Fitting a nanobody to a nematode ubiquitinyl hydrolase

The surface covered by this nanobody was a largely hydrophobic stretch of beta strands, with a more polar loop alongside. It belonged to ubiquitinyl hydrolase 1 from Strongyloidea, and the sequence may represent just one domain.

Target: MVVWFDGRLPVERIRFENLSAVIVNVPTCNYIPLWKGRHWYTILRQETGRFFNLDSKLNQPEEITDIVQYCRNLLSRTQDANQLFLVGKGDPSSFLHPE

Starting nanobody: QVQLQESGGGLVQAGGSLRLSCAASGRTSGILVVAWFRQTPGKEREFVAAIQWSGDVTLYADSVKGRLTISRGNAKNTVSLQMNVLKPDDTAVYYCAAIAAYEYTASLYWGQGTQVTVSS

Predicted structure:
Amino acid sequence: MVVWFDGRLPVERIRFENLSAVIVNVPTCNYIPLWKGRHWYTILRQETGRFFNLDSKLNQPEEITDIVQYCRNLLSRTQDANQLFLVGKGDPSSFLHPE
Amino acid sequence: QVQLQESGGGLVQAGGSLRLSCAASGRTSGILVVAWFRQTPGKEREFVAAIQWSGDVTLYADSVKGRLTISRGNAKNTVSLQMNVLKPDDTAVYYCAAIAAYEYTASLYWGQGTQVTVSS
């Protein structure tokens, strides 16, 4: 199941332990946001609970040690209009903590 | 839309090998990642391996490192999972999954699964 995360909500609402992946949409180039193509990449969660960035721009997977802070930083750059999509097993209601 | 079809499952003795294949069809241009998951009855699906569609980047579960290899297949739009030194604990249904993005949305697609049975 895949659900869009409303970036106006705190990232702490996300139950990262219930996700298989986070799909990210960002500007292609940080220096030319007005010109913007968009770049998609995937962060995968291993069975150990560790998250790895599989961005095509990387030569090898990069571990993300603090997924909460990473996503918070992405969403804090409101000019970039970064988007997160949550990917997981089972019911999408399990991807978020109750309101 | 993306359709996924797994093949290559079967019965094998412990220590043996199998090669699984996942064929993608439909709108494959948006695929970002193809991954393999496995599931035993009564348990949740477990991550096995992933490969980035357009590049060489791969990721493996710690439990399968050194024994399983994910790669792009020889046929167009295929992904392979080479499974070596198989153990009874590797017995599961293996699912191929694809994450694809188009314009402003992303989607997850699953295959039907292929059974791998490792006898002792």

All structures and binding effects were computed, and none was measured. Numbering ran sequentially along each chain, without an antibody scheme. Each mutant was built from, and compared with, the best design so far, the incumbent. Edited residues always belonged to the nanobody.

We begin with A101L in CDR3, where alanine rested against target W40. Predicted affinity was lower, and the mutant could not be placed reliably. There may have been too little room for leucine beside the tryptophan.

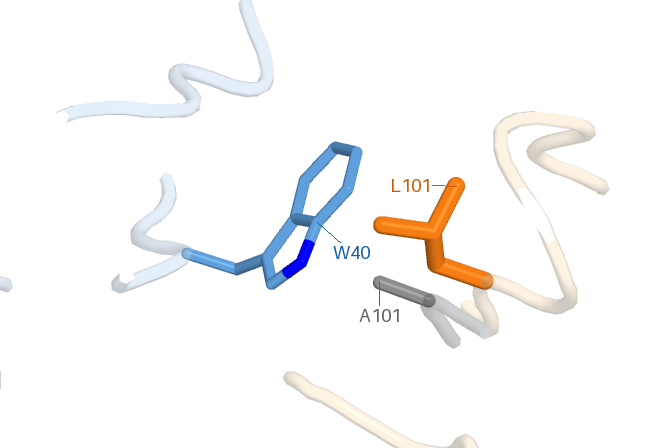
A101L beside target W40, with the old side chain gray, the new one orange and target residues blue. The close-ups each come from a single predicted structure, whose polar contacts are dashed; the discussion ignores those that don't recur across predictions.

L59V shortened a CDR2 leucine that touched target L44, Q46 and F52. It was predicted to weaken binding, and the binding mode became uncertain. Valine perhaps lacked the reach to fill this patch.

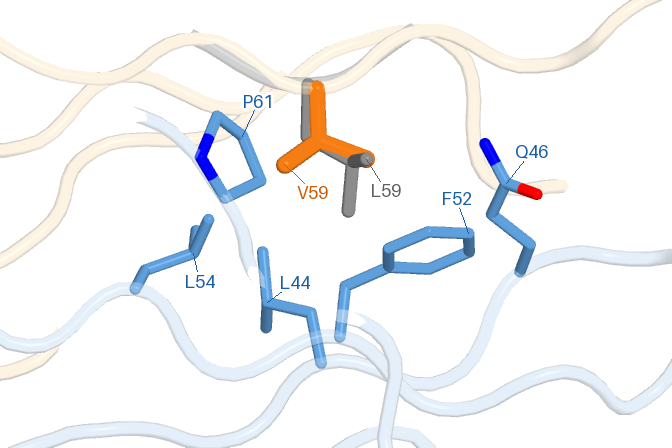
L59V overlaid on the incumbent's pose, near target L44, Q46 and F52.

L108I changed a CDR3 leucine that grazed target M1, V2 and V87. This mutant outperformed in silico and became the incumbent. Isoleucine sat more firmly against both valines, suggesting that its branching suited this spot.

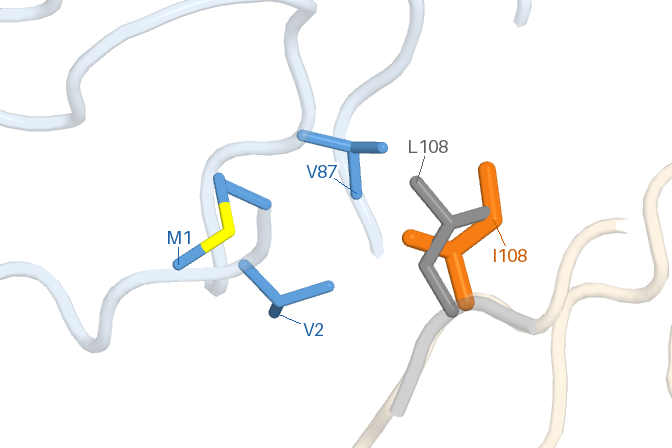
L108I with target M1, V2 and V87.

L32I and V57N came together, replacing a CDR1 leucine on target W40 and a CDR2 valine on target Q60 and P61. The mutant was expected to be a much weaker binder. No dependable complex emerged, and either edit could have been responsible.

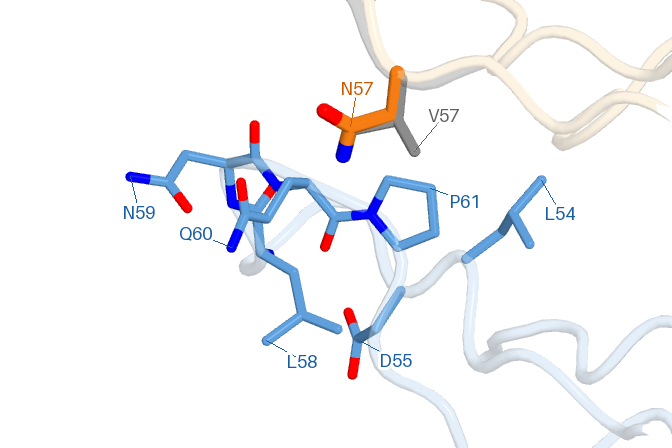
V57N superimposed on the incumbent's pose, near target L54, Q60 and P61.

L59I rearranged the leucine lying against target L44, F52 and L54. The edit was predicted to be strongly deleterious, leaving the docking unresolved. Since size and hydrophobicity were preserved, shape probably mattered.

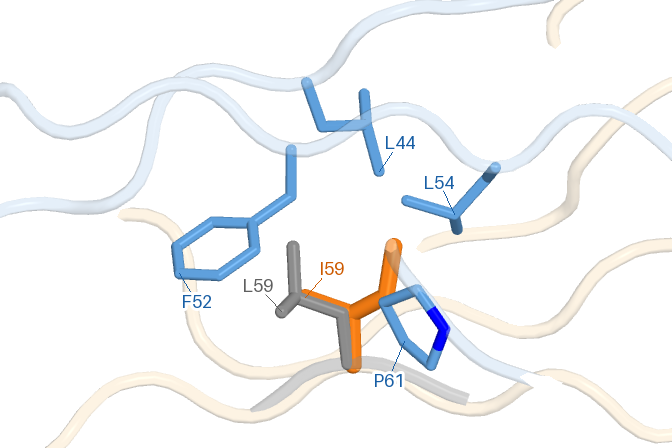
L59I overlaid on the incumbent's pose, with target L44, F52 and L54.

The next mutant combined D56N, I99F and T105E. In CDR2, D56 had no stable partner; in CDR3, I99 touched target I23, and T105 brushed target W40 and F85. Predicted affinity was higher, and all three edits were carried forward. F99 spread across target A21, I23, T42, L44 and V87, while N56 still lacked a partner and E105 only skimmed W40. An aromatic ring covering hydrophobic strands was a plausible explanation, although no edit was isolated.

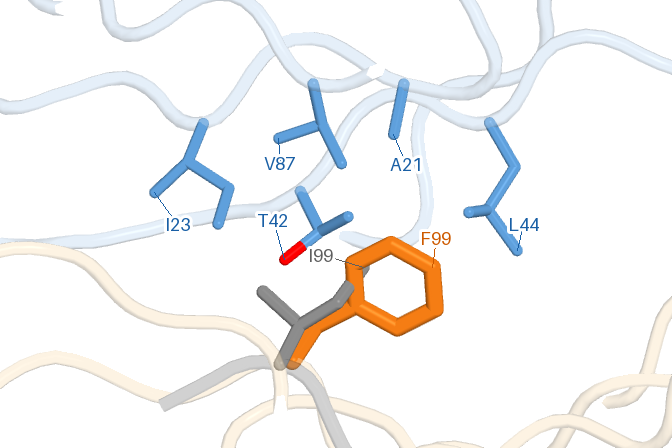
I99F among target A21, I23, T42, L44 and V87.

Q52N shortened a CDR2 glutamine that hydrogen-bonded to the backbone of target L54 and D55 and touched L54 and S56. It was predicted to strengthen binding and was kept. Asparagine retained the L54 bond. Nearby, nanobody N56 gained backbone bonds to target S56 and L58, and nanobody V57 traded target N59 for L58. The shorter amide may have let CDR2 settle against the target loop.

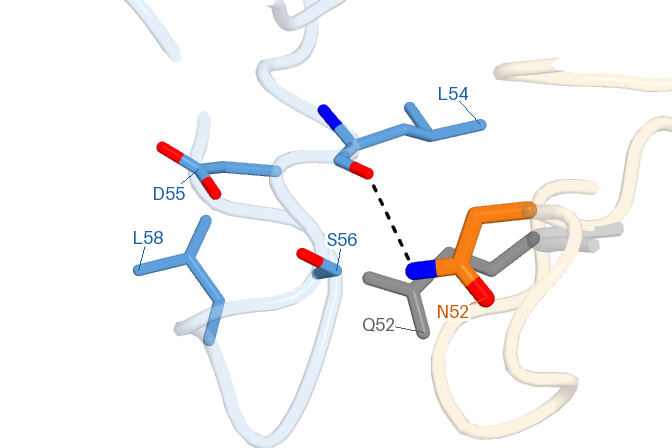
Q52N beside target L54, D55, S56 and L58.

L32I and V57N returned with Y104D. L32 lay on target W40, V57 on target L54, L58, Q60 and P61, and Y104, in CDR3, lightly met target W40 and F85. The mutant underperformed badly in silico. Without a trustworthy pose, the three effects could not be separated.

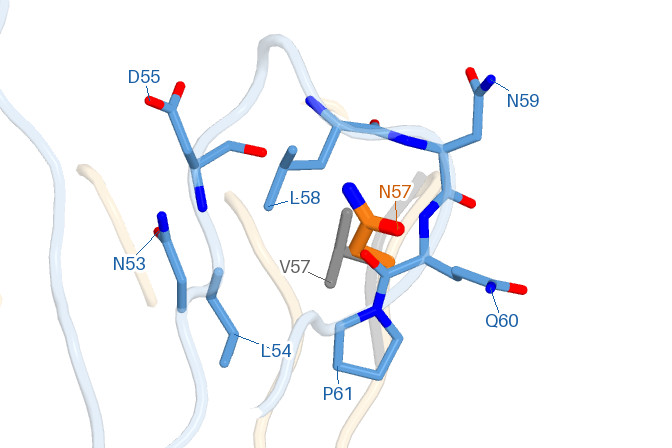
V57N placed on the incumbent's pose, along the target loop from L54 to P61.

The same pair, replacing the same contacts, was then joined by F99I, which removed the ring spanning target A21, I23, T42, L44 and V87. Predicted affinity was far lower. I32 touched target W40 and Y41, and N57 bonded to the backbone of target D55, L58 and Q60, but I99 reached only I23. Other contacts vanished, including nanobody V33 with target L54. The new hydrogen bonds apparently could not offset lost packing, though the blame could not be divided.

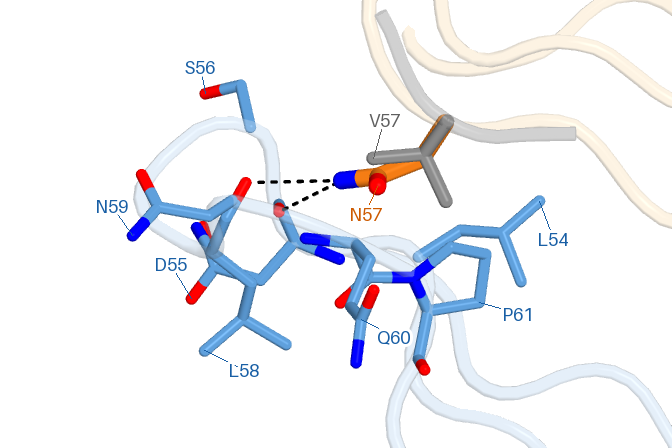
V57N with target L54, D55, L58, Q60 and P61.

L59F put a ring where leucine met target L44, F52 and L54. It was predicted to weaken binding greatly. Phenylalanine kept F52 and L54 and reached Q46 and P61, but left L44. Nanobody Y60 also lost its backbone bond to target Q46, so the extra bulk may have displaced its neighbors.

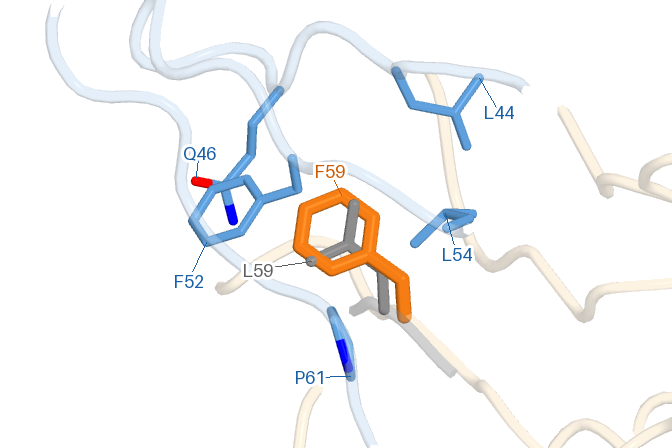
L59F among target L44, Q46, F52, L54 and P61.

Y104P and I108L replaced the tyrosine skimming target W40 and F85 and the isoleucine on target V2 and V87. The combination was predicted to be beneficial and became the incumbent. P104 remained peripheral, and L108 kept only V87. However, nanobody E103 now bonded to target N25 and lay against R38, and nanobody D62 bonded to target Q46. Proline may have shaped CDR3 to position E103, although the two edits were not tested apart.

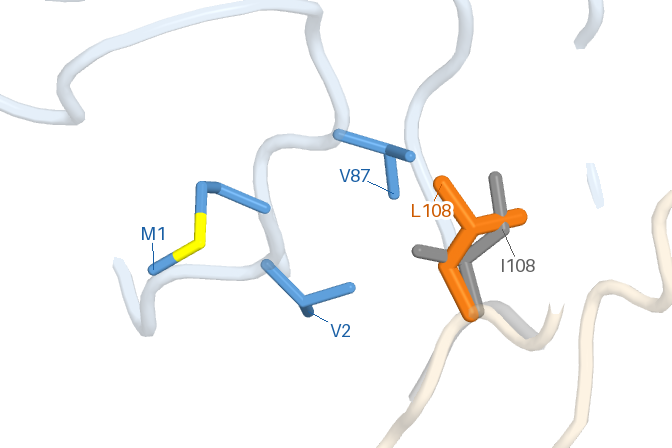
I108L with target M1, V2 and V87.

L59N introduced an amide where leucine now touched target L44, F52, L54 and P61. This was expected to be a far weaker binder, and its placement was uncertain. A short polar side chain was probably a poor partner for these hydrophobic residues.

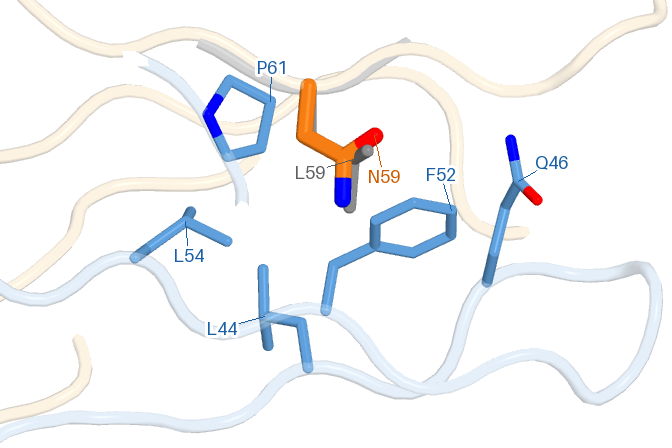
L59N overlaid on the incumbent's pose, near target L44, F52, L54 and P61.

E105Q removed the charge from a residue at the fringe of target W40 and F85. It was predicted to be neutral, so the incumbent stayed. Glutamine made the same faint contacts, suggesting that the charge mattered little.

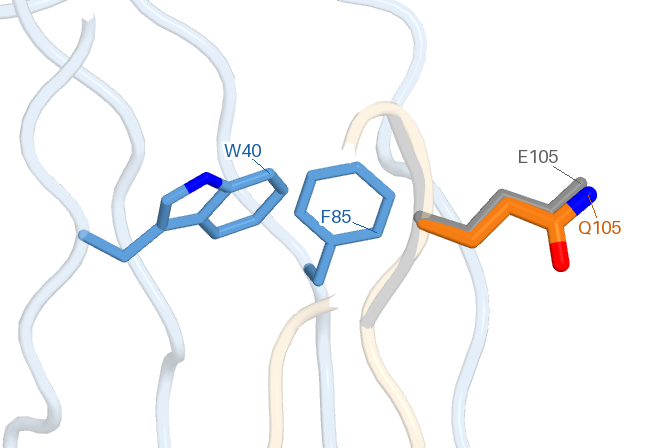
E105Q near target W40 and F85.

N56W and F99L replaced the asparagine bonded to the backbone of target S56 and L58, and the ring covering target A21, I23, T42, L44 and V87. The mutant underperformed in silico. W56 lost those bonds and only brushed target L58 and N59, while L99 retained just I23 and V87. Either loss could have accounted for the decline.

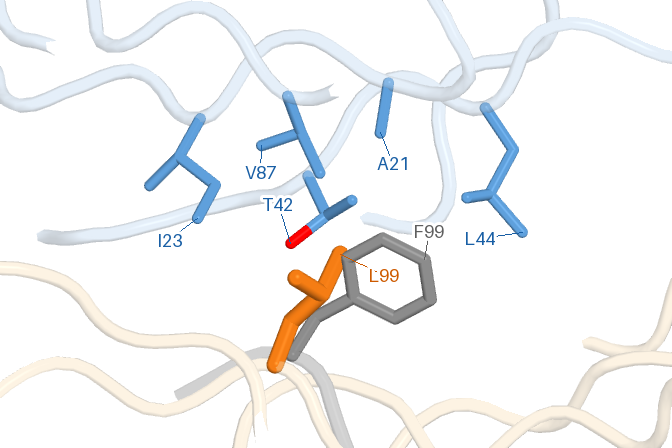
F99L among target A21, I23, T42, L44 and V87.

L32V and L59Q altered the leucine on target W40 and Y41 and the leucine on target L44, F52, L54 and P61. Predicted affinity fell sharply, with no reliable arrangement of the chains. Shrinking one hydrophobic side chain and making the other polar could each have cost packing.

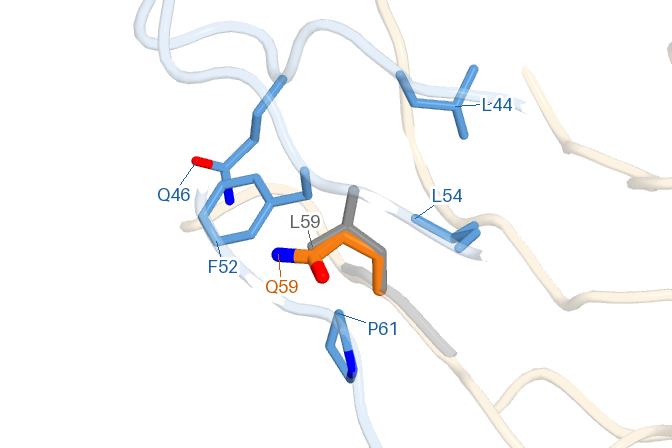
L59Q superimposed on the incumbent's pose, near target L44, F52, L54 and P61.

L59M changed that same CDR2 leucine, alongside P104Y at the edge of target W40 and F85. Together they were predicted to be highly deleterious. Methionine kept L44, F52 and L54 but missed P61, and Y104 still made only light contact. Nanobody E103 lost its bonds to target N25 and W40 and its contact with R38. Both edits may have contributed.

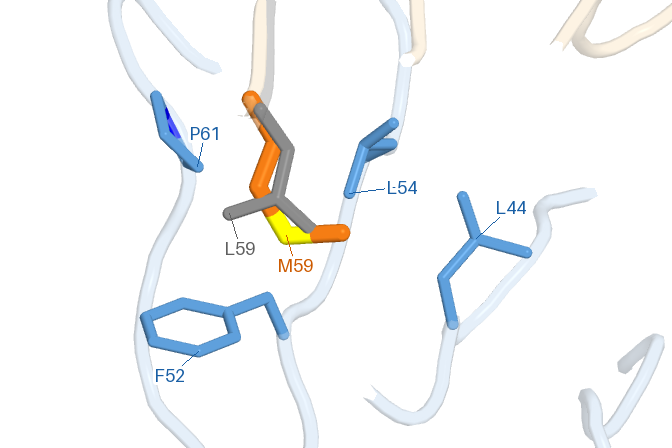
L59M with target L44, F52, L54 and P61.

P104L changed only the proline grazing target W40 and F85. The mutant was expected to be a weaker binder. Leucine grazed the same residues, yet nanobody E103 lost target N25 and R38, and nanobody D62 lost its bond to target Q46. This supported the inference that proline acted through loop shape.

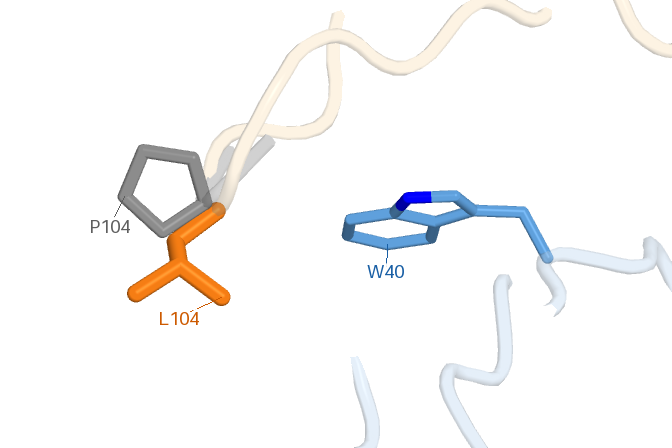
P104L beside target W40.

L32Y enlarged the CDR1 leucine resting on target W40 and Y41. It was predicted to weaken binding severely. Tyrosine kept both contacts and bonded to target T42, but nanobody V33 lost target T42 and L54, and nanobody N52 lost its L54 backbone bond. The ring probably pushed its neighbors out of position.

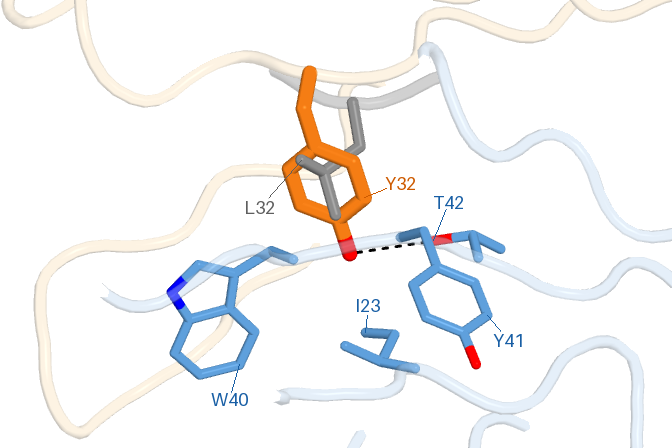
L32Y with target I23, W40, Y41 and T42.

The best design overall was the incumbent established by Y104P and I108L. It differed from the start by Q52N, D56N, I99F, Y104P and T105E, with leucine restored at 108. It had a confidently modelled interface and far outperformed the start in silico.

Final nanobody: QVQLQESGGGLVQAGGSLRLSCAASGRTSGILVVAWFRQTPGKEREFVAAINWSGNVTLYADSVKGRLTISRGNAKNTVSLQMNVLKPDDTAVYYCAAFAAYEPEASLYWGQGTQVTVSS

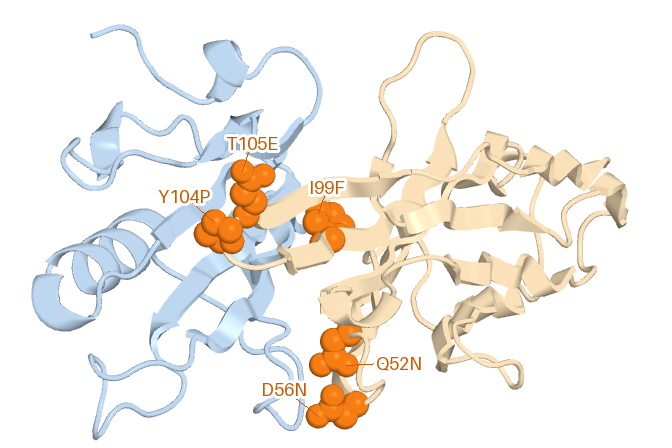
The final complex, with the target pale blue, the nanobody pale orange and side chains differing from the start as orange spheres.

So what did this target want? The predictions favored closely fitting hydrophobic side chains on its strands: nanobody L59 on target L44, F52 and L54, nanobody L32 and a small A101 against target W40, and nanobody F99 over target I23 and its neighbors, though F99 was never tested alone. Along the target's L54 to P61 loop, they favored short amides at nanobody 52 and 56 bonding to backbone, with V57 beside them. In CDR3, they favored proline at 104, apparently to present E103 to target N25, R38 and W40, while 105 accepted glutamate or glutamine.

The predictions argued against every tested replacement of nanobody L59, extra bulk at 32 or 101, and the pairing of L32I with V57N. They also cautioned against gaining a hydrogen bond at the expense of neighboring packing.